The target was pyruvate ferredoxin oxidoreductase from a Rhodospirillaceae bacterium.

Target sequence: MELTEVRFAGSGGQGLILSARMLFRALSIEGKTAARSQGYEPTSRGGFCFSDVVAGQGDLDYPLSTSLDYLLALDQVGVAPSQHLLKKGALVIADGRLTPEPPTKNVDLYRAPLTDQAIAIGSIRVANIIGLGLMCGLGGICAKEALAKAIASETPKNFLELNLEALDVGFATVDELKAA

Starting nanobody sequence: QVQLVESGGGSVQAGGSLRLSCAASGQTLSLKVMGWFRQAPGKEREGVAALQILPRRTYYADSVKGRFTVSLDNAKNTVYLQMNSLKPEDTALYYCAAADPGFGDFLSPSSYSYWGQGTQVTVSA

The two are predicted to dock like this:
């Protein structure tokens, strides 16, 4: 069985580590094996940040930097460091406002107004969760119910309602994109 | 509910080619993976090939790698199995399958919720 490799990429403060932790927790709730890694490019200043989740069966000791199946690009700064890792046919979700020049070559690209959607429901800080919901809804990595439980376990009480609404927005966007 | 209808089966001599089609209808927008399975008399149903729609990935049983190609016409909701260099051991009833979950062992029948009725492929020596 092949590994599934997911990157959340953007700038610091966009909740990249948190959204990867939510995905990791959701996979664990479903009984799936996953590993996480995170970091930034040593030569990057001004905010490149990423967090990766690798999922599959069996032993997942090795983070794979050469072979992404999924990329959530929340900011343009995340594109160049991630672009060479994309598999042919990878699912790429890019924020319409903050990622104006996403990867296009040999990928399935979805541009979505994640930042604008997050602002509309109350906070730019939940664009990562809208993106997580859209990614999981398009690719089916884990069920919405598992994501909701993971969000509840990883979210302070005063942000829970907003984070769950952000997840709903992400899944609702799947229906809109597939119907077009 | 999703309905799957296979076509394109038939008889060919060894070395020949066939193209199977599987048209999906109903609530197909939720589907994440489509696969081909086969069952010869007296044997267990086995995975042949699968196509994950997003991210786009293909999976093949070792016995068919290099000979079979799975593809999708998204506009027609139709998955194809191009079978080249056919061998007598490829003789079987071929089934199309589909599933909503986009994670799992896509060559395992247990990963799939929807099944077609099957189309017979017979390869003569």
């Amino acid at each position: 069985m092949e590994l599934t490799e997911v990157r959340f990429a953007g700038s610091g403060g966009q909740g990249l580590i948190l959204s990867a932790r939510m995905l990791f927790r959701a996979l664990s709730i479903e009984g799936k094996t996953a590993a996480r890694s995170q970091g930034y490019e040593p030569t990057s200043r001004g905010g490149f940040c990423f967090s990766d989740v690798v999922a599959g069966q069996g032993d997942l000791d090795y983070p794979l930097s050469t072979s992404l199946d999924y990329l959530l690009a929340l900011d343009q700064v995340g594109v160049a460091p991630s672009q060479h890792l994309l598999k042919k046919g990878a699912l790429v979700i890019a924020d319409g406002r903050l990622t104006p020049e996403p990867p296009t070559k040999n990928v399935d690209l979805y541009r979505a107004p994640l930042t604008d959607q997050a602002i509309a429901i109350g906070s730019i800080r939940v664009a990562n969760i809208i993106g997580l919901g859209l990614m999981c809804g398009l690719g089916g990595i884990c069920a919405k119910e598992a994501l909701a439980k993971a969000i509840a376990s990883e979210t302070p009480k005063n942000f829970l309602e907003l984070n769950l609404e952000a997840l709903d927005v992400g899944f609702a966007t799947v229906d809109e994109l597939k119907a077009a | 509910q999703v309905q799957l209808v296979e076509s394109g089966g038939g008889s060919v001599q060894a070395g020949g080619s066939l193209r199977l089609s599987c048209a999906a209808s109903g609530q197909t927008l939720s589907l994440k993976v489509m696969g081909w399975f086969r069952q010869a008399p007296g044997k267990e149903r086995e995975g042949v090939a699968a196509l994950q729609i997003l991210p786009r990935r293909t999976y093949y049983a070792d016995s068919v790698k290099g000979r079979f190609t799975v593809s999708l016409d998204n506009a027609k909701n139709t998955v194809y199995l191009q079978m080249n260099s056919l061998k007598p051991e490829d003789t079987a009833l071929y089934y199309c399958a589909a599933a909503d979950p986009g994670f799992g062992d896509f060559l395992s029948p247990s990963s799939y919720s929807y099944w077609g009725q099957g189309t017979q492929v017979t390869v003569s020596a």

All structures and outcomes here were inferred from computer predictions, not measured.

## Trial 1

If tested, p.Lys32Thr + p.Arg57Lys + p.Asp105Ile would be expected to fall far behind the starting design, which remained the parent (the best design so far). The variant had no reliable placement on the target.

Binder Lys32 in CDR1 had rested against target Leu138, Gly139 and Gly140, while Arg57 in CDR2 had formed salt bridges with target Glu2 and Asp69. Asp105 in CDR3 had no regular partner. Shortening the side chains at 32 and 57 may have cost reach, but their effects could not be separated.

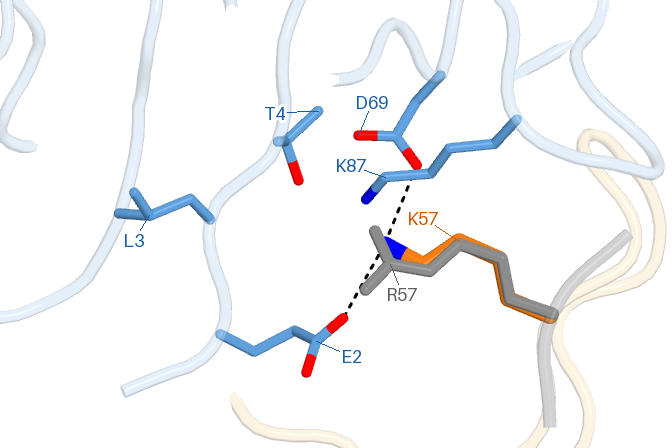
The p.Arg57Lys substitution near target Glu2, Asp69 and Lys87, with the old side chain gray, the new one orange and target residues blue. The close-ups each come from a single predicted structure, whose polar contacts are dashed; the discussion ignores those that don't recur across predictions.

## Trial 2

Next came p.Gln52Arg + p.Leu54Ile + p.Arg56Ala, all in CDR2. The set badly hurt predicted binding and was dropped.

Binder Leu54 had nestled among target Leu91, Asp108, Tyr110 and Leu138, and binder Arg56 had shared a backbone hydrogen bond with target Gly89. Binder Gln52 had only grazed target Tyr70 and Gly139. Arginine's broad tip may have fitted poorly there, though no trustworthy complex emerged to show it.

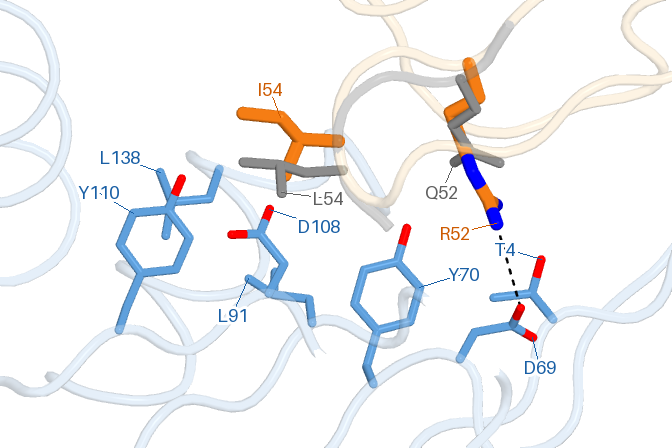
Binder p.Gln52Arg + p.Leu54Ile beside target Tyr70, Leu91, Tyr110 and Leu138.

## Trial 3

With p.Ile53Asn + p.Tyr59Asp + p.Phe103Gly, the binder was predicted to bind far less tightly, in no clear orientation. The parent stayed.

Binder Phe103 had covered target Thr4, Lys32, Ala55, Gly56 and Ile141, and glycine left no side chain for that job. Binder Tyr59 had leaned on target Glu2, which an aspartate could repel. Either seemed a likelier cause than losing binder Ile53, which had only brushed target Asp108.

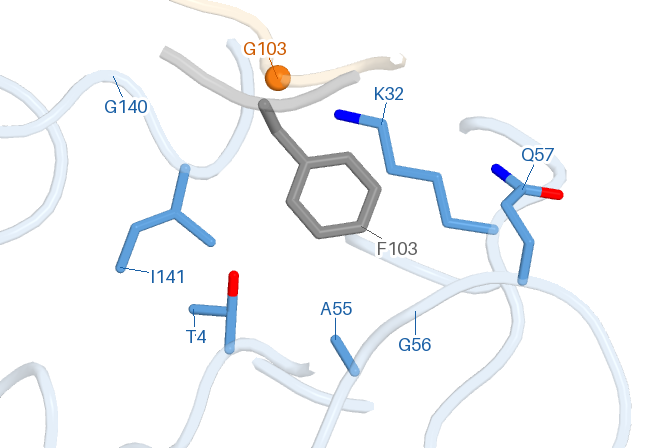
Binder p.Phe103Gly overlaid on the parent's pose, with target Thr4, Ala55 and Ile141.

## Trial 4

The predicted affinity of p.Gly102Arg + p.Gly104Leu marked a decline from the parent, so neither CDR3 substitution was kept.

Binder Arg102 gained a salt bridge to target Glu30 but gave up glycine's backbone hydrogen bond with target Gly140, and binder Leu104 made only glancing contact. Elsewhere, binder Gln52 gained a hydrogen bond to target Tyr70, while binder Arg57 lost its bridge to target Glu2. The gains apparently did not cover the losses.

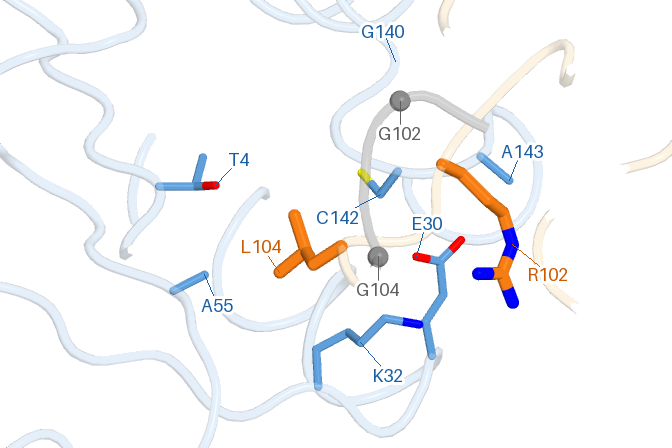
Binder p.Gly102Arg + p.Gly104Leu with target Thr4, Glu30, Lys32 and Gly140.

## Trial 5

Bearing p.Pro101Arg + p.Phe103Ile, the binder was predicted to bind more strongly, and it became the parent.

Binder Pro101 had hardly met target Gly140. Arginine there formed a salt bridge with target Glu30, hydrogen-bonded to the target backbone at Gly140 and Ile141, and lay against Cys142. The smaller binder Ile103 still touched target Thr4 and Ile141. Reaching the glutamate without sacrificing binder Gly102 plausibly helped, although neither substitution was tried alone.

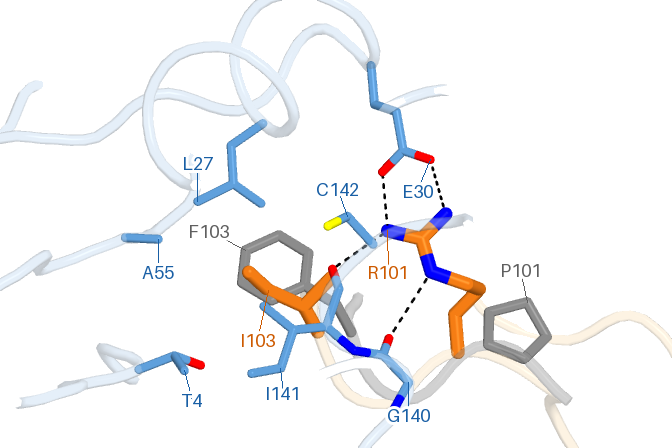
Binder p.Pro101Arg + p.Phe103Ile among target Thr4, Glu30, Ile141 and Cys142.

## Trial 6

Judged against the new parent, p.Lys32Ser + p.Leu54Ile + p.Arg57Tyr had a far looser predicted hold and was discarded.

Serine shortened the binder side chain lying along target Leu138 to Gly140, isoleucine reshaped the one beside target Leu91, and tyrosine removed the charge paired with target Asp69. Without a dependable model of the complex, the cause remained open.

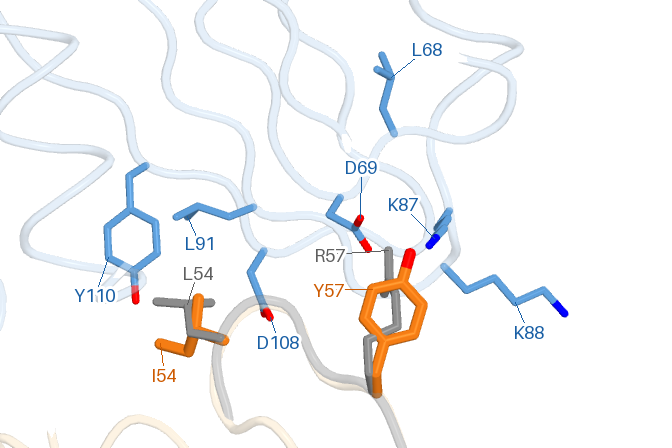
Binder p.Leu54Ile + p.Arg57Tyr overlaid on the parent's pose, near target Asp69, Lys87, Leu91 and Tyr110.

## Trial 7

If tested, p.Lys32Arg + p.Asp100Gly + p.Ile103Tyr would be expected to trail the parent by a wide margin. It found no convincing binding position and was set aside.

Binder Ile103 had sat against target Thr4 and Ile141. Phenylalanine had fitted there earlier, so tyrosine's polar hydroxyl was more suspect than its ring. A bulkier residue at binder position 32, already near the positive target Lys178, or a floppier CDR3 could also have contributed.

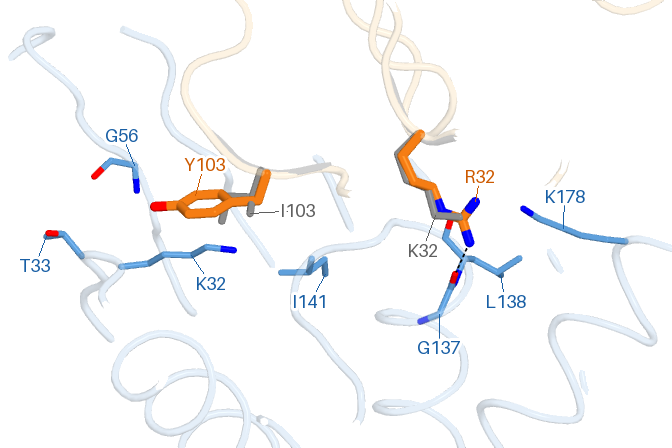
Binder p.Lys32Arg + p.Ile103Tyr with target Lys32, Leu138, Ile141 and Lys178.

## Trial 8

Then came p.Lys32Ser + p.Leu54Ile + p.Ala99Gly. This set helped predicted binding and was carried forward.

Binder Ser32 only skimmed target Gly139 and Gly140, but it removed a positive charge near target Lys178, perhaps easing repulsion. Binder Ile54 met target Leu91, Tyr110, Leu138 and Lys178, and binder Leu29 settled against the target helix at Asp175, Lys178 and Ala179. The backbone bond from binder Arg56 to target Gly89 was lost.

Trial 6 had shared the first two substitutions, so the difference lay in keeping binder Arg57, adding Gly99, or both. That glycine had no consistent target contact and may have acted through loop shape.

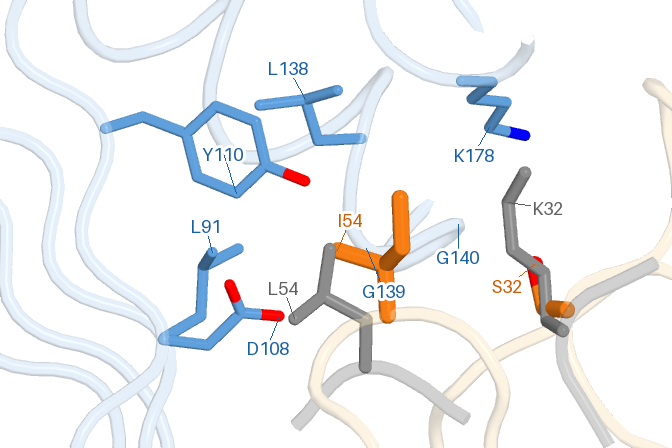
Binder p.Lys32Ser + p.Leu54Ile beside target Leu91, Leu138, Gly139 and Lys178.

## Trial 9

With p.Leu29Arg + p.Arg57Lys, the modelled binder appeared to bind less tightly, and the parent stood.

Binder Arg29 kept the backbone hydrogen bond to target Lys178 and the contact with Ala179, but no longer packed against target Asp175 or Lys178. Binder Lys57 preserved the salt bridge to target Asp69 while losing touch with Gly89. Since those polar links survived, poorer packing seemed the likely cost.

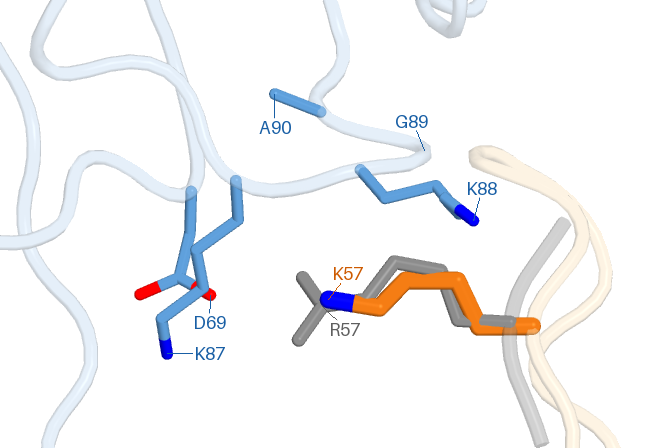
Binder p.Arg57Lys near target Asp69, Lys87 and Gly89.

## Trial 10

For p.Pro55Tyr + p.Arg57Leu + p.Gly104Arg, computed affinity declined steeply from the parent. No credible complex formed, and nothing was retained.

Binder Pro55 had fitted against target Tyr70, Ala90 and Leu91, where a large tyrosine might not replace a compact, rigid ring. Binder Leu57 could not pair with the charge of target Asp69, and binder Arg104 added bulk where glycine had just grazed target Glu2 and Thr4.

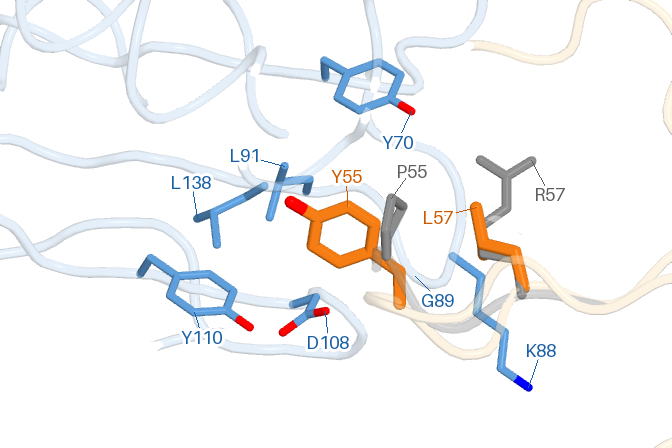
Binder p.Pro55Tyr + p.Arg57Leu overlaid on the parent's pose, with target Tyr70, Gly89 and Leu91.

## Trial 11

Bearing p.Ile54Val + p.Pro55Tyr + p.Arg57Trp, the binder was expected to bind much less strongly, leaving the parent in place.

Its placement was uncertain, so only the old contacts offered clues. Valine trimmed the side chain facing target Leu91 and Leu138, and tryptophan could not keep the salt bridge to target Asp69. A second setback involving binder Pro55 suggested that the proline mattered, though position 57 had changed both times.

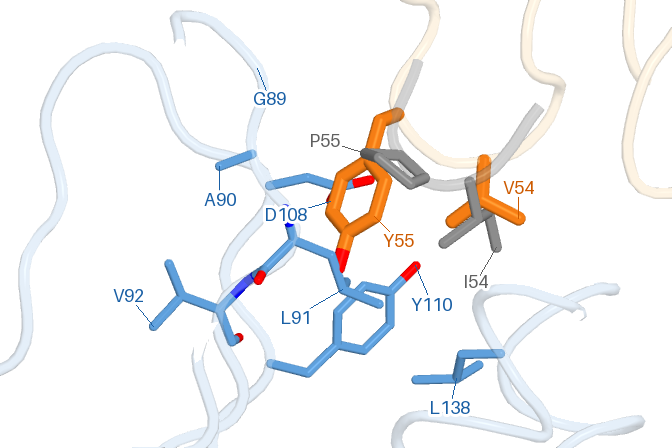
Binder p.Ile54Val + p.Pro55Tyr overlaid on the parent's pose, near target Ala90, Leu91 and Leu138.

## Trial 12

Judged against the parent, p.Gln52Lys + p.Arg57Tyr + p.Asp100Thr had a firmer predicted hold, and it took over as parent.

Binder Lys52 kept glutamine's hydrogen bond to target Tyr70 and also reached the backbone of target Gly139. Binder Tyr57 traded the salt bridge with target Asp69 for a hydrogen bond and lay against target Asp69, Lys87 and Gly89, its neutral ring plausibly avoiding repulsion from that lysine. The same tyrosine had been in trial 6's losing set, so context evidently mattered.

Binder Thr100 remained peripheral. Binder Leu31 gained a backbone hydrogen bond to target Lys178, while binder Ile54 drew away from target Tyr110 and Lys178.

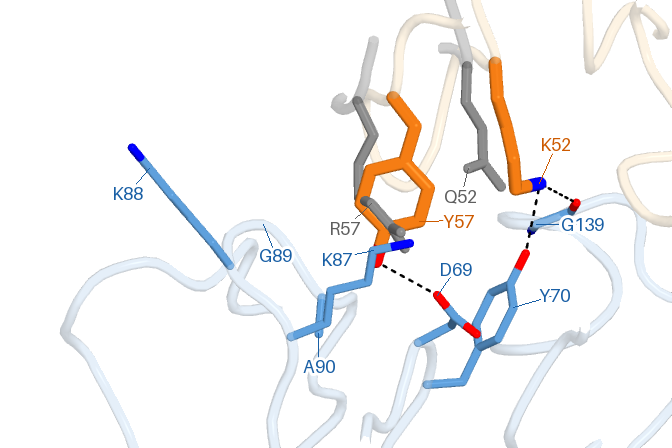
Binder p.Gln52Lys + p.Arg57Tyr among target Asp69, Tyr70, Lys87 and Gly139.

## Trial 13

If tested, p.Ser30Tyr + p.Gly102Thr + p.Ile103Ala would be expected to finish far behind the parent. It lacked a well-defined binding position and was dropped.

Alanine offered less hydrophobic surface where binder Ile103 had met target Thr4, Ala55 and Ile141. Branched threonine may have disturbed the backbone bond between binder Gly102 and target Gly140. Binder Ser30 had scarcely reached target Lys178, leaving tyrosine's part unclear.

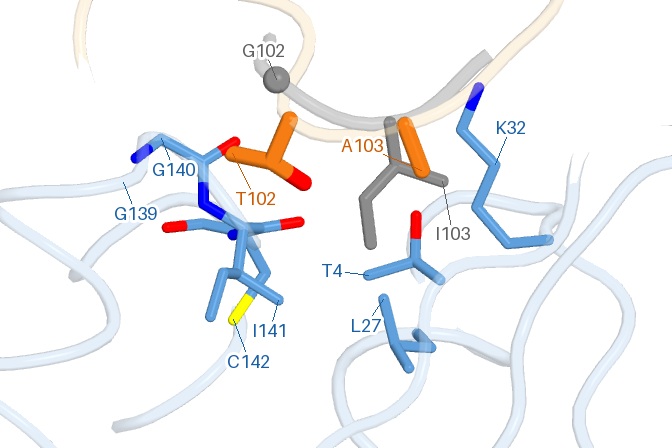
Binder p.Gly102Thr + p.Ile103Ala overlaid on the parent's pose, with target Thr4, Gly140 and Ile141.

## Trial 14

This brought us to p.Ser30Ala + p.Ile54Gly + p.Gly102Arg. The set severely hurt predicted binding, gave no reliable complex and went no further.

Glycine stripped away the binder's hydrophobic contact with target Leu91 and Leu138. Arginine at binder position 102 may again have cost the backbone bond to target Gly140, as in trial 4.

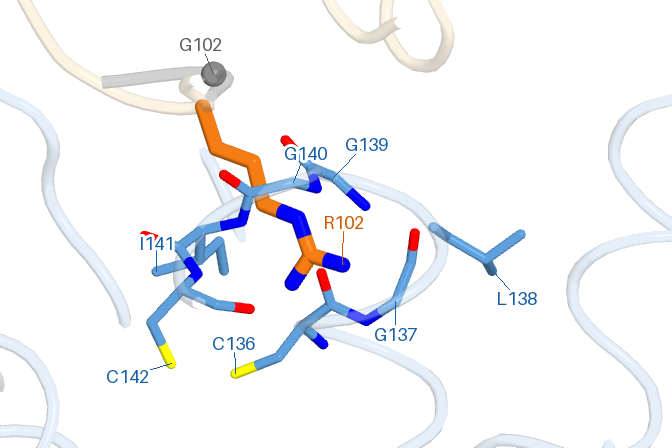
Binder p.Gly102Arg overlaid on the parent's pose, along target Gly139, Gly140 and Ile141.

## Trial 15

With p.Leu29Ser + p.Arg101Lys + p.Gly102Phe, the binder was modelled as binding far less tightly and could not be placed with confidence. The parent was retained.

Binder Arg101 had bridged to target Glu30 and rested on Cys142 and Ala143. Lysine kept the charge but lacked arginine's flat, hydrogen-bonding tip. Losing leucine's cover of the target helix, or crowding target Gly140 with phenylalanine, could equally have explained the fall.

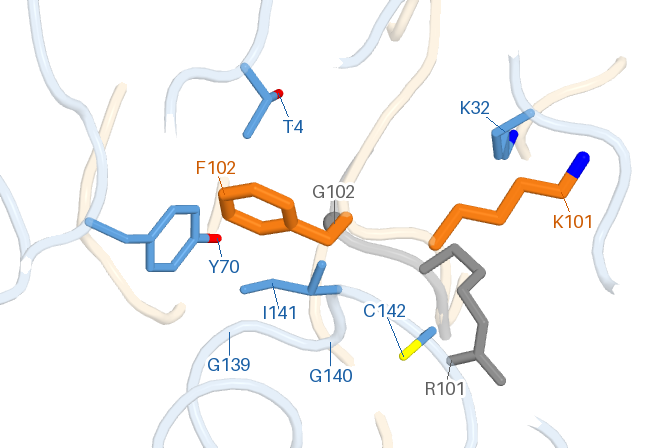
Binder p.Arg101Lys + p.Gly102Phe overlaid on the parent's pose, near target Gly140, Ile141 and Cys142.

## Trial 16

The predicted affinity of p.Tyr57His + p.Thr100Ala + p.Gly104Leu showed a large decline from the parent, and the set was rejected.

The shorter binder His57 touched target Gly89 but lost Asp69 and Lys87. Binder Ala100 had no lasting contact, while binder Leu104 pressed on target Thr4 and Lys32. The whole nanobody shifted, and its Leu29 lost its packing on the target helix. New contacts from binder Arg101 to target Gly137 and Gly140 apparently could not compensate.

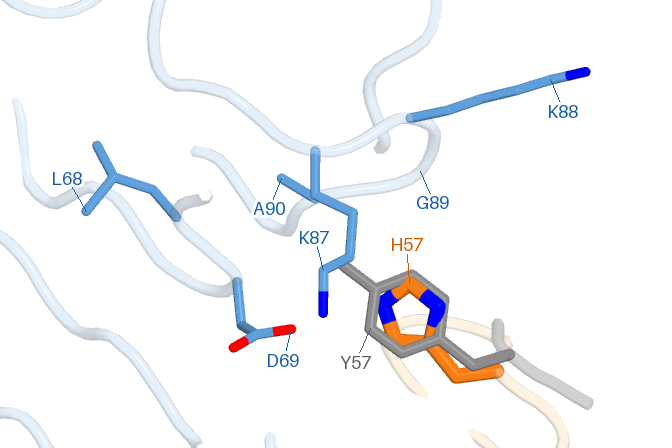
Binder p.Tyr57His beside target Asp69, Lys87 and Gly89.

## Trial 17

Bearing p.Leu29Asn + p.Gly104Asn, the binder was predicted to bind much less strongly, so the parent stayed.

Binder Asn29 held on to target Lys178 but lost Asp175 and Ala179, and binder Leu31 lost its backbone bond to that lysine. Binder Asn104 and Ile103 picked up target Gly56 and Leu27, respectively. The polar asparagine probably covered the helix less well than leucine, though a side chain at 104 may also have strained CDR3.

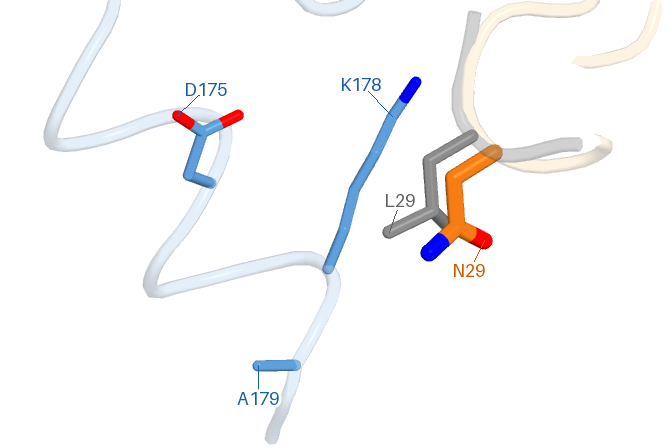
Binder p.Leu29Asn against target Asp175, Lys178 and Ala179.

## What the predictions favored

The best design came from trial 12, with predicted binding far better than at the start. It carried p.Lys32Ser + p.Gln52Lys + p.Leu54Ile + p.Arg57Tyr + p.Ala99Gly + p.Asp100Thr + p.Pro101Arg + p.Phe103Ile, and its interface was modelled with confidence.

Final sequence: QVQLVESGGGSVQAGGSLRLSCAASGQTLSLSVMGWFRQAPGKEREGVAALKIIPRYTYYADSVKGRFTVSLDNAKNTVYLQMNSLKPEDTALYYCAAGTRGIGDFLSPSSYSYWGQGTQVTVSA

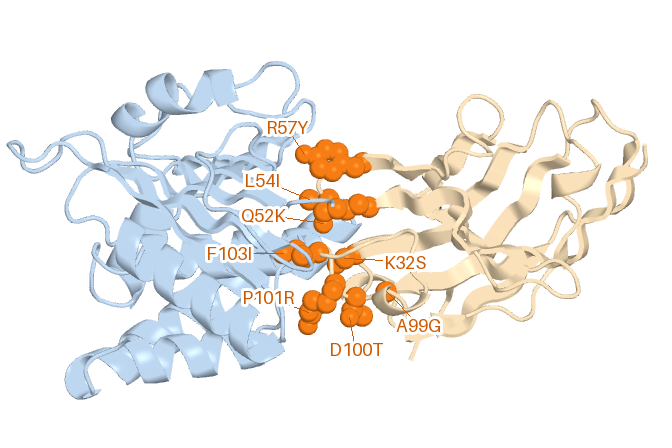
The final complex, with the target pale blue, the binder pale orange and side chains that differ from the start as orange spheres.

The predictions favored a binder that engaged all three loops. In CDR1, that meant a hydrophobic Leu29 on target Asp175, Lys178 and Ala179, with backbone bonds from binder Leu29 and Leu31 to the lysine and a small, neutral residue at 32.

In CDR2, they favored a long hydrogen-bond donor at 52 for target Tyr70 and Gly139, an aliphatic side chain at 54 for target Leu91 and Leu138, and proline at 55 for target Tyr70 and Ala90. Binder position 57 did best reaching target Asp69 with tyrosine or arginine, while binder Tyr59 rested on target Glu2.

In CDR3, they favored arginine at 101 for target Glu30, glycine at 102 for the backbone of target Gly140, and a sizeable nonpolar residue at 103 for target Thr4, Ala55 and Ile141.

Because substitutions always came in groups, these preferences were inferences. Within that limit, the predictions argued against adding side chains at binder positions 102 and 104, making 29 polar, putting tyrosine at 55, or shrinking 54 or 103 below the size of isoleucine.